A tyrosine on a helix of the target, a plasmid stabilization protein from Pseudomonadota, lies at the centre of this binding site, between charged helical residues and a neighbouring loop. The binder is an antibody Fv. All structures and outcomes here are computed predictions, and none has been checked by experiment.

Target sequence: MTSVELGRGAIDDLDRITDFLMAHDADNAVERKDELLDALRVLTYAPEIGRRAGTGTRELVVGRAARGYVVRYRYVPRADVAVVISIRHQRESR

Starting design: VH: EVQLVQSGAEVKKPGASVKVSCKASGYTFTDHHIHWVRQAPGQGLEWIGGIRPASGSAKYRQKFQGRVTMTADTSTSTVYMELSSLRSEDTAVYYCARLNLIESGSQRSLAFDVWGQGTLVTVSS VL: DVQVTQSPSSLSASVGDRVTITCRSSQSRSSSTAEKRFSWYLHKPGKAPQLLIYEASNRASGVPDRFSGSGSGTDFTLTISSLQPEDFATYYCMQLFELPITFGQGTKVEIK

Co-folded model of the target and the binder:
């Protein structure tokens, strides 16, 4: 299976998202975090699922469009690794 | 038109190997994964494994690990599945199928949208 | 591994009947994940399987309106609103929540 690794920026983003959830919906914060991480499981067997977003990077939308997250990652074919670079809240696209 | 065309039926003895080909056309071969699914007589569909042609990386169902090898030849747009140490219970129709990674909306659909015609492999003494 | 239990295993029906087939997965996922990774196939003897429904509810190209899919989480349903002669076949659901990919055991729809 493809290895999925969280880069430092993605870890920081996940911590920020978790802190927000703890502050606003603490009873569900862990479940929401687990749902986000579970949605990334697809990268272990279909690392190309994200749309191309630049040289060597891809984006995967998790959750519902307006209330979801955008996961930016790089797939390194030789190592069979998907490196998650950032996680951000869905924003209006230009 | 997207097509997957498989090699013809095979009759093998127990202990032998079989190598089935699946030639793709009508799309960019390296943009999608090719998977193998079989159906034994009186049985349902069983996933064997899949290969990513862009990298040559393959994943197999655990029960086939060690007996199956999948390879891709990008110059001919062809995937091969080789199953070794054949047993009578390996008698089945073997299908290749394209896992659709090109999408609608913001992310790709994951479904087998195109299938090969099937290859009957018969294992008998 | 995720197991998918499909029911019924067979049924007899007449042209014009409404047919409902269900699948249940052994593990739940969030609704958006489960919906995007669930599909239905039609299989006739001597022919390749054919994609009917992807992402739980979207008809594949060329699939008639009488076919519909629904469901999320662990429970998924395929409905044929008015059975036609060409619809007598075996139907399979498939999960791709995780590897290994697994199919339901199939539902054979036979003419009464």
């Amino acid at each position: 299976m493809t290895s999925v690794e969280l880069g430092r920026g993605a870890i920081d983003d996940l911590d920020r998202i978790t802190d927000f959830l703890m502050a606003h919906d603490a009873d569900n914060a862990v479940e929401r975090k687990d749902e986000l991480l579970d949605a990334l499981r697809v990268l272990t067997y279909a690392p190309e699922i994200g749309r191309r977003a630049g040289t060597g990077t891809r984006e995967l939308v998790v959750g519902r469009a307006a209330r979801g997250y955008v996961v930016r990652y790089r797939y390194v074919p030789r190592a069979d690794v998907a490196v998650v670079i950032s996680i951000r809240h869905q924003r209006e696209s230009r | 038109e997207v097509q997957l065309v498989q090699s013809g039926a095979e009759v093998k003895k127990p202990g032998a190997s079989v190598k089935v080909s699946c030639k793709a056309s009508g799309y960019t071969f390296t943009d999608h994964h090719i998977h193998w699914v079989r159906q034994a007589p009186g049985q349902g569909l069983e996933w064997i494994g899949g290969i990513r042609p862009a990298s040559g990386s393959a994943k197999y169902r655990q029960k086939f690990q060690g007996r199956v090898t999948m390879t891709a030849d990008t110059s001919t747009s062809t995937v091969y599945m080789e199953l070794s140490s054949l047993r009578s219970e390996d008698t089945a129709v073997y299908y290749c199928a394209r896992l659709n990674l090109i999408e609608s909306g913001s992310q790709r659909s994951l479904a087998f949208d195109v299938w090969g015609q099937g290859t009957l492999v018969t294992v008998s003494s | 591994d995720v197991q998918v239990t499909q029911s019924p295993s067979s049924l007899s029906a007449s042209v014009g009947d409404r047919v409902t087939i269900t699948c249940r997965s052994s593990q739940s996922r969030s609704s958006s994940t489960a919906e995007k990774r669930f599909s239905w196939y039609l299989h006739k003897p001597g022919k390749a399987p054919q994609l009917l429904i992807y992402e739980a509810s979207n008809r594949a190209s060329g699939v008639p309106d009488r076919f519909s899919g629904s469901g999320s989480g662990t429970d998924f349903t395929l409905t044929i609103s008015s059975l036609q002669p060409e619809d007598f076949a075996t139907y399979y659901c498939m999960q791709l929540f995780e590897l290994p990919i697994t199919f339901g055991q199939g539902t054979k729809v036979e003419i009464k």

Numbering is sequential along each chain. Binder residues are marked heavy or light, and unmarked residues belong to the target. Each design is built on the best one so far, called the reference, and compared with it. The starting design is the first reference.

## Design 1: heavy R108L

Heavy Arg108, in CDR-H3, lies near the like charge of target Arg52. Would heavy R108L be expected to bind less well than the reference?

Yes, much weaker binding is predicted, and the change is dropped. The binder cannot be placed reliably, so contacts offer no explanation. A purely hydrophobic side chain may suit this polar setting poorly.

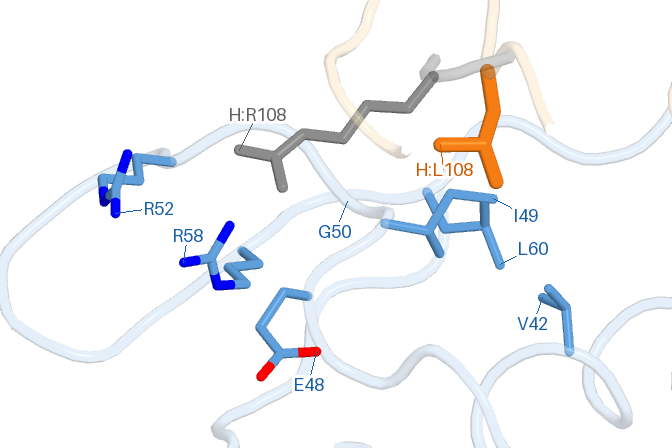
Heavy R108L laid onto the earlier pose near Ile49, Arg52 and Arg58, with the old side chain gray, the new one orange and target residues blue. These views use one predicted model apiece and draw its polar contacts as dashes; the text follows the consensus of the predictions, so the two can differ.

## Design 2: heavy R108N

Heavy R108N replaces the same arginine, near target Arg52, with a neutral amide. Is this design predicted to bind worse than the reference?

No, it is predicted to bind about as well, and the reference stays. Heavy Asn108 rests against Ile49 and hydrogen-bonds to its backbone. Alongside the leucine result, this suggests that polarity matters here more than positive charge.

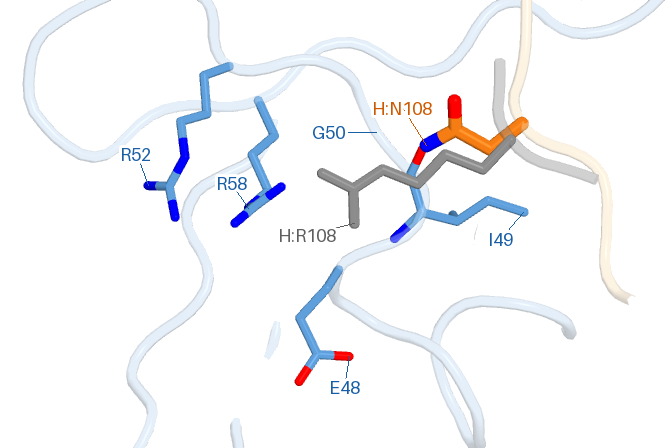
Heavy R108N with Glu48, Ile49 and Gly50.

## Design 3: heavy H33K and R52K

Heavy His33, in CDR-H1, touches Ala46 and hydrogen-bonds to Glu48. Heavy Arg52, in CDR-H2, meets Pro47, hydrogen-bonds to Thr2 and Tyr75, and forms a salt bridge with Asp80. With lysine at both: gain, loss, or wash?

A large predicted loss, with no dependable pose. Lysine may be unable to reproduce the bonding geometry of these flat groups, though neither change is tested alone.

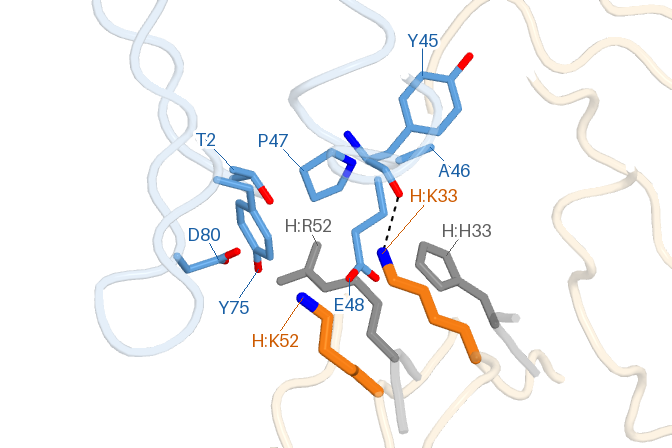
Heavy H33K and R52K with Thr2, Glu48, Tyr75 and Asp80.

## Design 4: heavy S106D, light I101F

Heavy Ser106, in CDR-H3, touches Val61, while light Ile101, in CDR-L3, has no lasting target contact. Would aspartate and phenylalanine, respectively, be expected to weaken binding?

No, far better binding is expected, and this becomes the reference. Light Phe101 reaches Tyr45, while heavy Asp106 only grazes Arg51 and Val61. Light Leu96 stops packing against Tyr45, and heavy His33 against Ala46. The new aromatic pairing is a plausible cause, but its effect is not isolated.

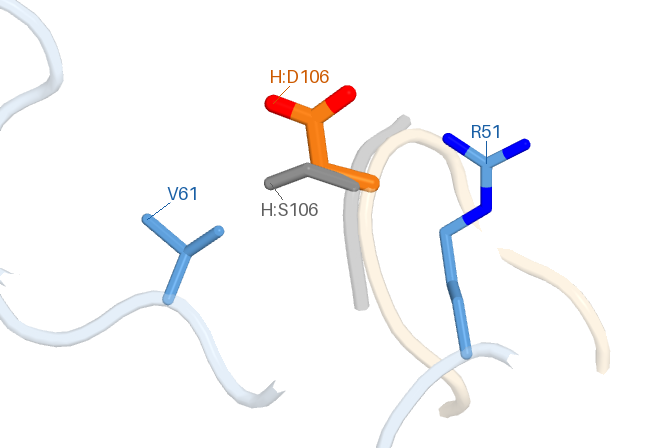
Heavy S106D with Arg51 and Val61.

## Design 5: light L99V

Light Leu99, in CDR-L3, also lies against Tyr45. Should shortening it to valine make predicted binding worse?

No, predicted binding is about the same, and leucine stays. Light Val99 still touches Tyr45, so either branched side chain seems sufficient.

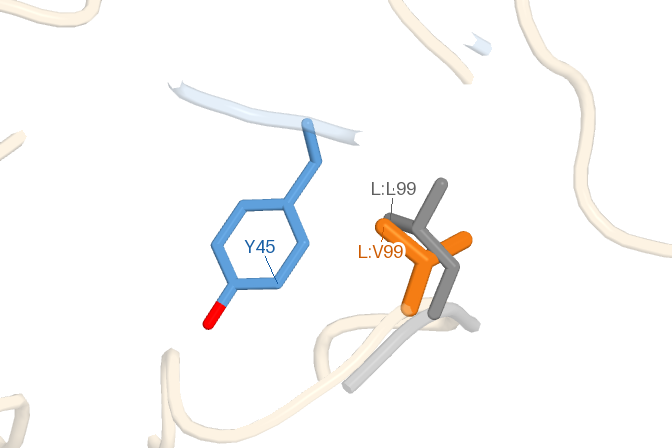
Light L99V beside Tyr45.

## Design 6: heavy A54D, light S30N and S31N

Heavy Ala54, in CDR-H2, brushes Pro77. In CDR-L1, light Ser30 rests on Glu35, and light Ser31 skims Glu35, Asp38, Val62 and Gly63. Is an aspartate for the alanine and asparagine for both serines a gain, a loss, or a wash?

A predicted loss. Light Asn30 hydrogen-bonds to the Ala39 backbone, but the other new residues find no steady partner, and heavy His33 loses its bond to Glu48. That lost bond may contribute.

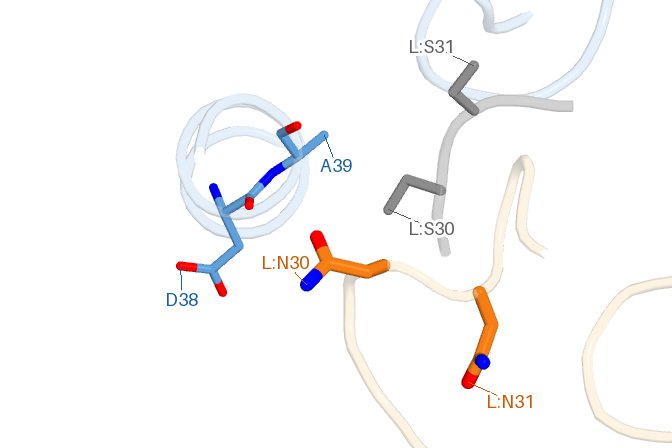
Light S30N and S31N near Asp38 and Ala39, with the old binder laid onto the new pose.

## Design 7: heavy L101V

Heavy Leu101, in CDR-H3, sits against Glu48 and Ile49. Would the design with the smaller valine be expected to bind less well?

No, better binding is predicted, and the change joins the reference. Heavy Val101 keeps both contacts, heavy Arg108 gains hydrogen bonds to the backbone of Ile49 and Gly50, and heavy Ser55 meets Arg78. The shorter side chain probably lets CDR-H3 settle closer to the target loop.

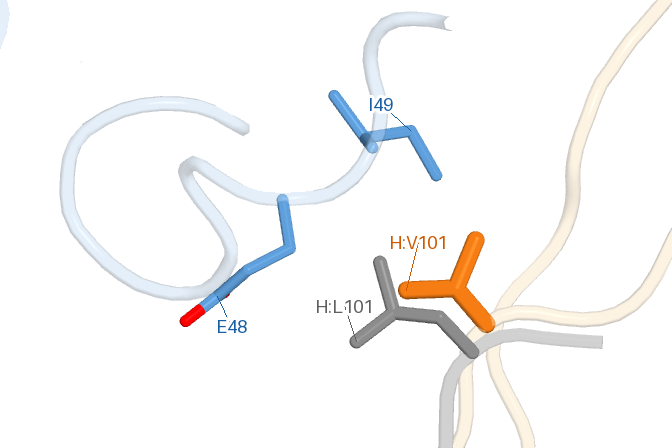
Heavy L101V with Glu48 and Ile49.

## Design 8: heavy A54R and R108K, light S32N

Heavy Arg108 now hydrogen-bonds along the backbone from Glu48 to Gly50. Heavy Ala54 grazes Pro77 and Arg78, and light Ser32 grazes Gly63 and Arg64. Should these three changes weaken predicted binding?

Yes, predicted binding is far worse. Heavy Arg54 forms a salt bridge with Glu48, but heavy His33 loses that partner, and heavy Lys108 touches Ile49 without the backbone bonds. Light Asn32 remains peripheral. The new charge pair apparently cannot offset the lost hydrogen bonds.

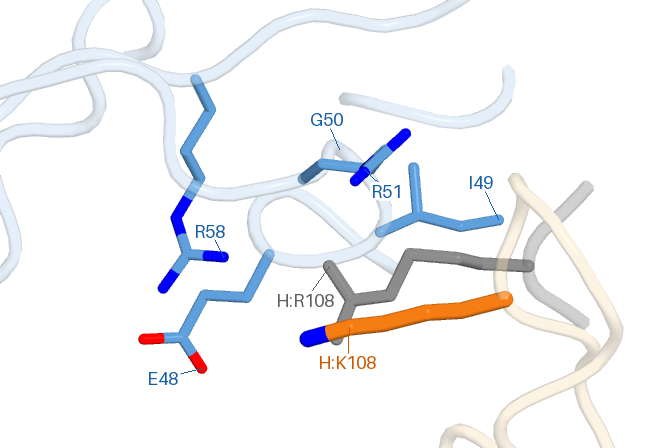
Heavy R108K with Glu48, Ile49, Gly50, Arg51 and Arg58.

## Design 9: heavy H33F, light R37N

Heavy His33 hydrogen-bonds to Glu48 and the Tyr45 backbone, while light Arg37, in CDR-L1, leans on Val42. With phenylalanine and asparagine in their places: gain, loss, or wash?

A loss is predicted. Heavy Phe33 lies against Pro47, light Asn37 scarcely reaches Val42, and heavy Arg52 trades several hydrogen bonds for a salt bridge with Glu48. Phenylalanine's ring cannot make histidine's hydrogen bonds, which may explain part of the decline.

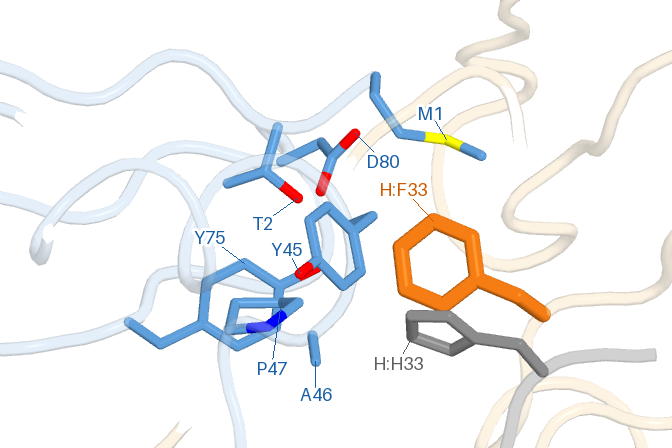
Heavy H33F with Tyr45, Ala46 and Pro47.

## Design 10: heavy D106G and R108K, light S30N

Heavy Asp106 brushes Arg51, heavy Arg108 holds the target loop's backbone, and light Ser30 contacts Glu35 and Asp38. Would the binder be expected to bind less well after all three change?

Yes, much weaker binding is expected. Light Asn30 hydrogen-bonds to Glu35, but heavy Gly106 and heavy Lys108 make only glancing contact. Losing the arginine's backbone bonds is again a likely contributor.

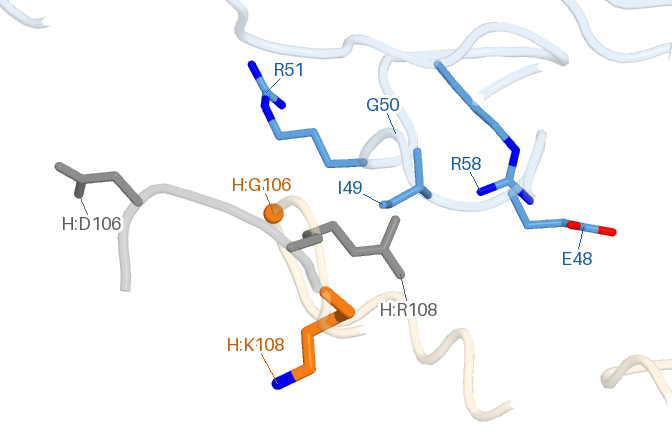
Heavy R108K and D106G with Glu48, Ile49, Gly50 and Arg51.

## Design 11: heavy V101K, light S31N

Heavy Val101 lies against Glu48 and Ile49, and light Ser31 against Ala39. With lysine and asparagine, respectively, is the design predicted to bind worse than the reference?

Yes, far worse in the prediction. Heavy Lys101 touches Glu48 without forming a salt bridge and loses Ile49, while light Asn31 only skims Arg64. A long, charged side chain may fit badly where a compact hydrophobic one sat, though either change could be responsible.

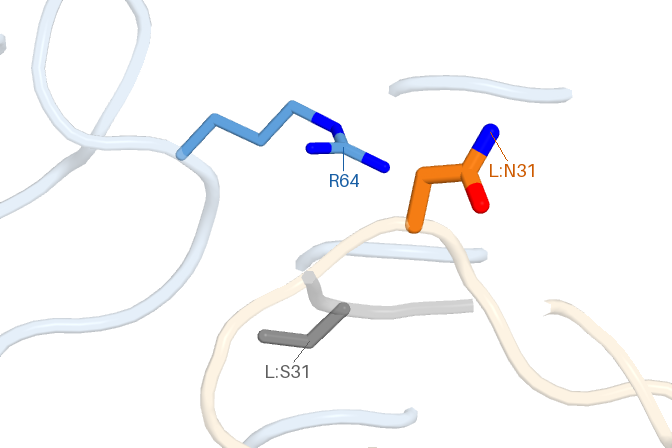
Light S31N near Arg64, with the old binder laid onto the new pose.

## Design 12: heavy S55R and S57K, light S31D

In CDR-H2, heavy Ser55 touches Arg78 and heavy Ser57 hydrogen-bonds to Asp80. Light Ser31 meets Ala39. Is giving these positions charges a gain, a loss, or a wash?

A modelled loss. Heavy Arg55 bonds to the Arg78 backbone and light Asp31 to the Gly63 backbone, but heavy Lys57 hardly reaches Asp80, and heavy His33 releases Glu48. The longer side chains may disturb the heavy chain's fit.

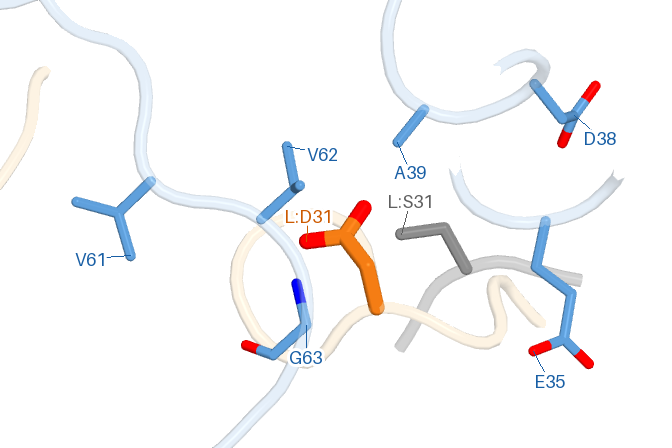
Light S31D with Ala39, Val62 and Gly63.

## Design 13: heavy G105N

Heavy Gly105, in CDR-H3, makes only faint contact with Arg51. Would the asparagine design be expected to bind less well?

No, comparable binding is predicted, and glycine stays. Heavy Asn105 is just as loosely engaged with Arg51, suggesting that this position contributes little.

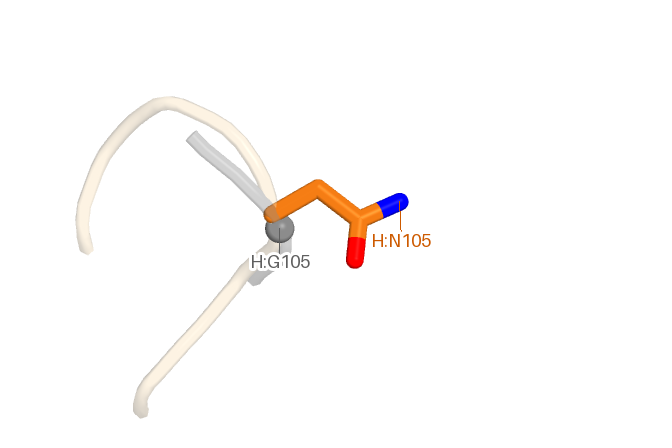
Heavy G105N, with no target residue close enough to be drawn.

## Design 14: heavy D106G and L110I, light S30P

Heavy Asp106 grazes Arg51, and heavy Leu110, also in CDR-H3, covers Tyr45, Ala46 and Ile49. Light Ser30 touches Glu35 and bonds through its backbone to Asp38. Should this combination weaken predicted binding?

No, it is predicted to bind better, and all three changes enter the reference. The backbone of heavy Gly106 hydrogen-bonds to Arg51, heavy Ile110 keeps Tyr45 and Ala46, and light Pro30 lies across Asp34, Glu35 and Asp38. Glycine may free one loop to turn while proline steadies another, but their shares cannot be separated.

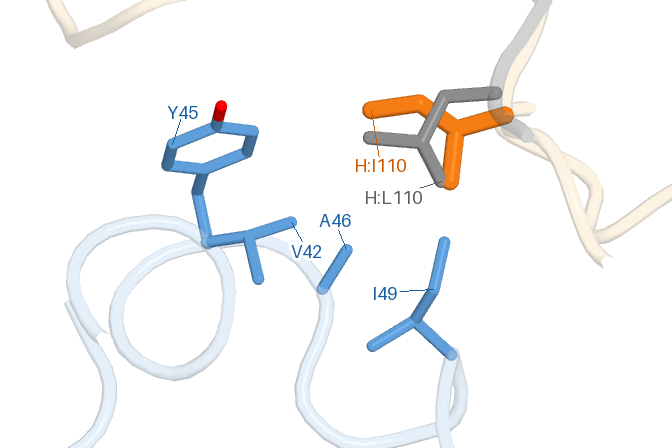
Heavy L110I with Val42, Tyr45, Ala46 and Ile49.

## Design 15: heavy A54S, V101L and R108K

Heavy Ala54 rests on Pro77. Heavy Val101 touches Glu48 and Ile49, and heavy Arg108 bonds to their backbone. With serine, leucine and lysine, respectively: gain, loss, or wash?

A large predicted loss. Heavy Ser54 loosens from Pro77, heavy Leu101 loses Ile49, and heavy His33 loses Glu48. Heavy Lys108 still bonds to the loop's backbone but no longer covers Gly50 or Arg51. Backbone bonds alone therefore seem insufficient without the surrounding fit.

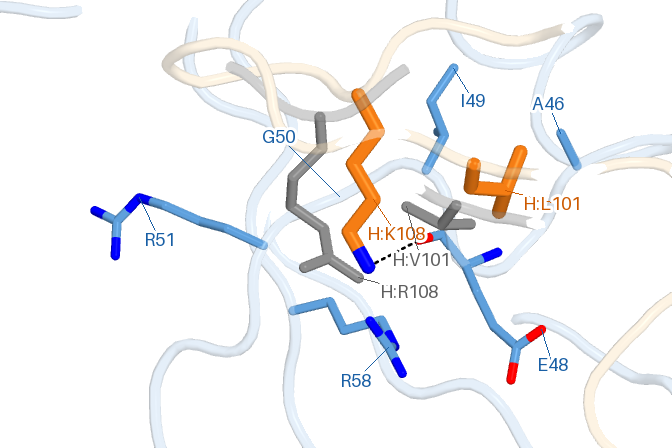
Heavy R108K and V101L with Glu48, Ile49, Gly50 and Arg51.

## Design 16: heavy I110M

Heavy Ile110 sits against Tyr45 and Ala46. Would a design with methionine, also hydrophobic, be expected to bind less well?

Yes, far weaker binding is expected, and no reliable pose emerges to show why. Since leucine and isoleucine are both accommodated, this position may need a branched shape that the flexible methionine lacks.

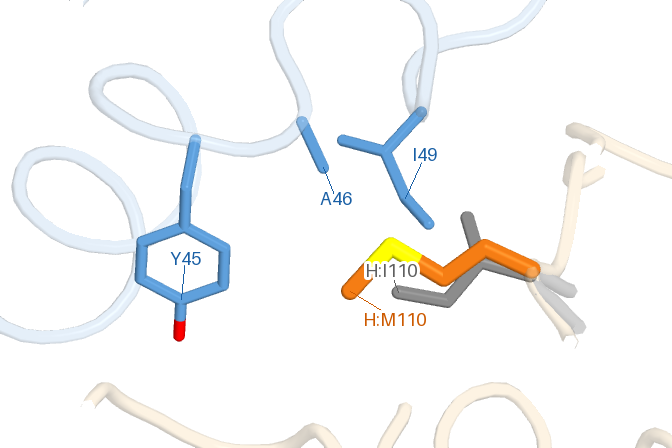
Heavy I110M with Tyr45, Ala46 and Ile49.

## Design 17: light S31A and F101Y

Light Ser31 now hydrogen-bonds to Asp38, and light Phe101 meets Tyr45. Should removing a hydroxyl from the first and adding one to the second weaken predicted binding?

Yes, predicted binding is far worse, and the binder's placement is uncertain. Alanine forfeits a side-chain hydrogen bond, and tyrosine may crowd the space around Tyr45. Either could matter.

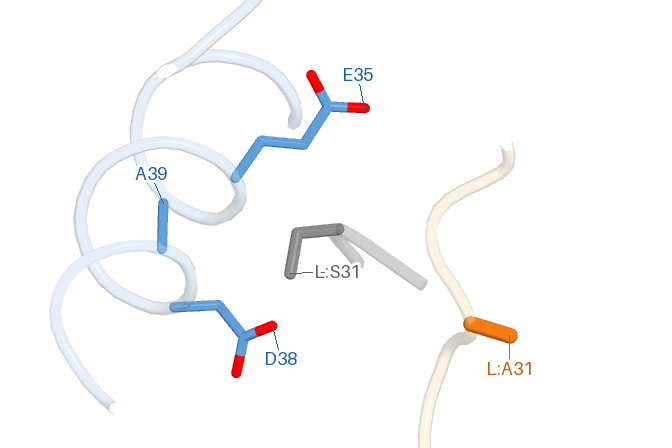
Light S31A laid onto the earlier pose near Glu35, Asp38 and Ala39.

## Design 18: light S31R and R37L

Light Ser31 bonds to Asp38, and light Arg37 leans on Val42. Are arginine and leucine in their places a gain, a loss, or a wash?

A predicted wash, so the reference stays. Light Arg31 forms a salt bridge with Glu35 and a backbone bond with Gly63, but approaches the like charges of Arg32 and Arg64. Light Leu37 touches Ile49, while the heavy chain loses some packing on the target loop. The gains and costs may cancel.

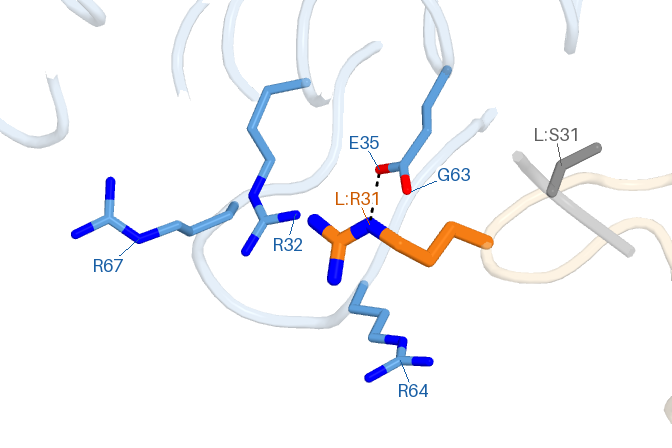
Light S31R near Arg32, Glu35, Gly63 and Arg64, with the old binder laid onto the new pose.

## The best design and its lessons

Design 14 is the best overall and is predicted to bind far better than the start. It differs from the start by heavy L101V, S106G and L110I, and light S30P and I101F.

Final sequence: VH: EVQLVQSGAEVKKPGASVKVSCKASGYTFTDHHIHWVRQAPGQGLEWIGGIRPASGSAKYRQKFQGRVTMTADTSTSTVYMELSSLRSEDTAVYYCARLNVIESGGQRSIAFDVWGQGTLVTVSS VL: DVQVTQSPSSLSASVGDRVTITCRSSQSRPSSTAEKRFSWYLHKPGKAPQLLIYEASNRASGVPDRFSGSGSGTDFTLTISSLQPEDFATYYCMQLFELPFTFGQGTKVEIK

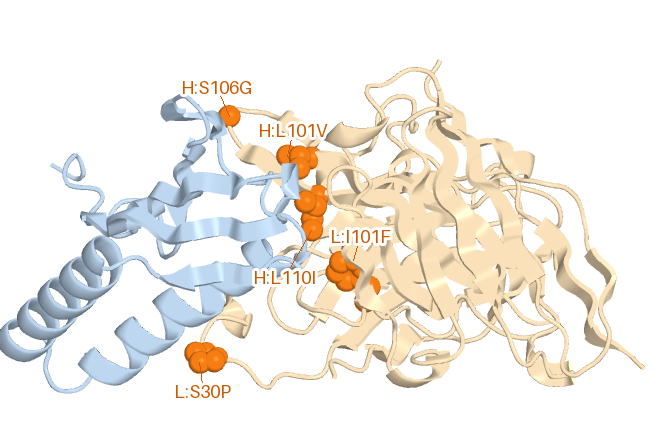
The whole final complex, with the target pale blue, the binder pale orange and side chains that differ from the start as orange spheres.

The predictions favor a close hydrophobic fit around Tyr45: phenylalanine at light 101, a branched side chain at heavy 110, and leucine or valine at light 99. The backbone of light Leu96 and light Phe97 supplies hydrogen bonds to the tyrosine.

Along Glu48 to Arg51, they favor compact valine at heavy 101, hydrogen-bonding histidine at heavy 33, and arginine at heavy 108 reaching the target backbone, although asparagine matches that arginine in the starting design. On one flank, heavy Arg52 and heavy Ser57 hold Asp80. On the other, light Arg29 pairs with Asp38, light Glu98 pairs with Arg41, and light Pro30 rests against the helix.

The clearest things to avoid are leucine at heavy 108 and methionine at heavy 110, each very costly on its own in the predictions. Every design placing lysine at heavy 33, 52, 57, 101 or 108 also fares worse, though always alongside other changes. Overall, the predictions favor preserving the fit around Tyr45 and its neighbouring loop over adding charges in exchange for it.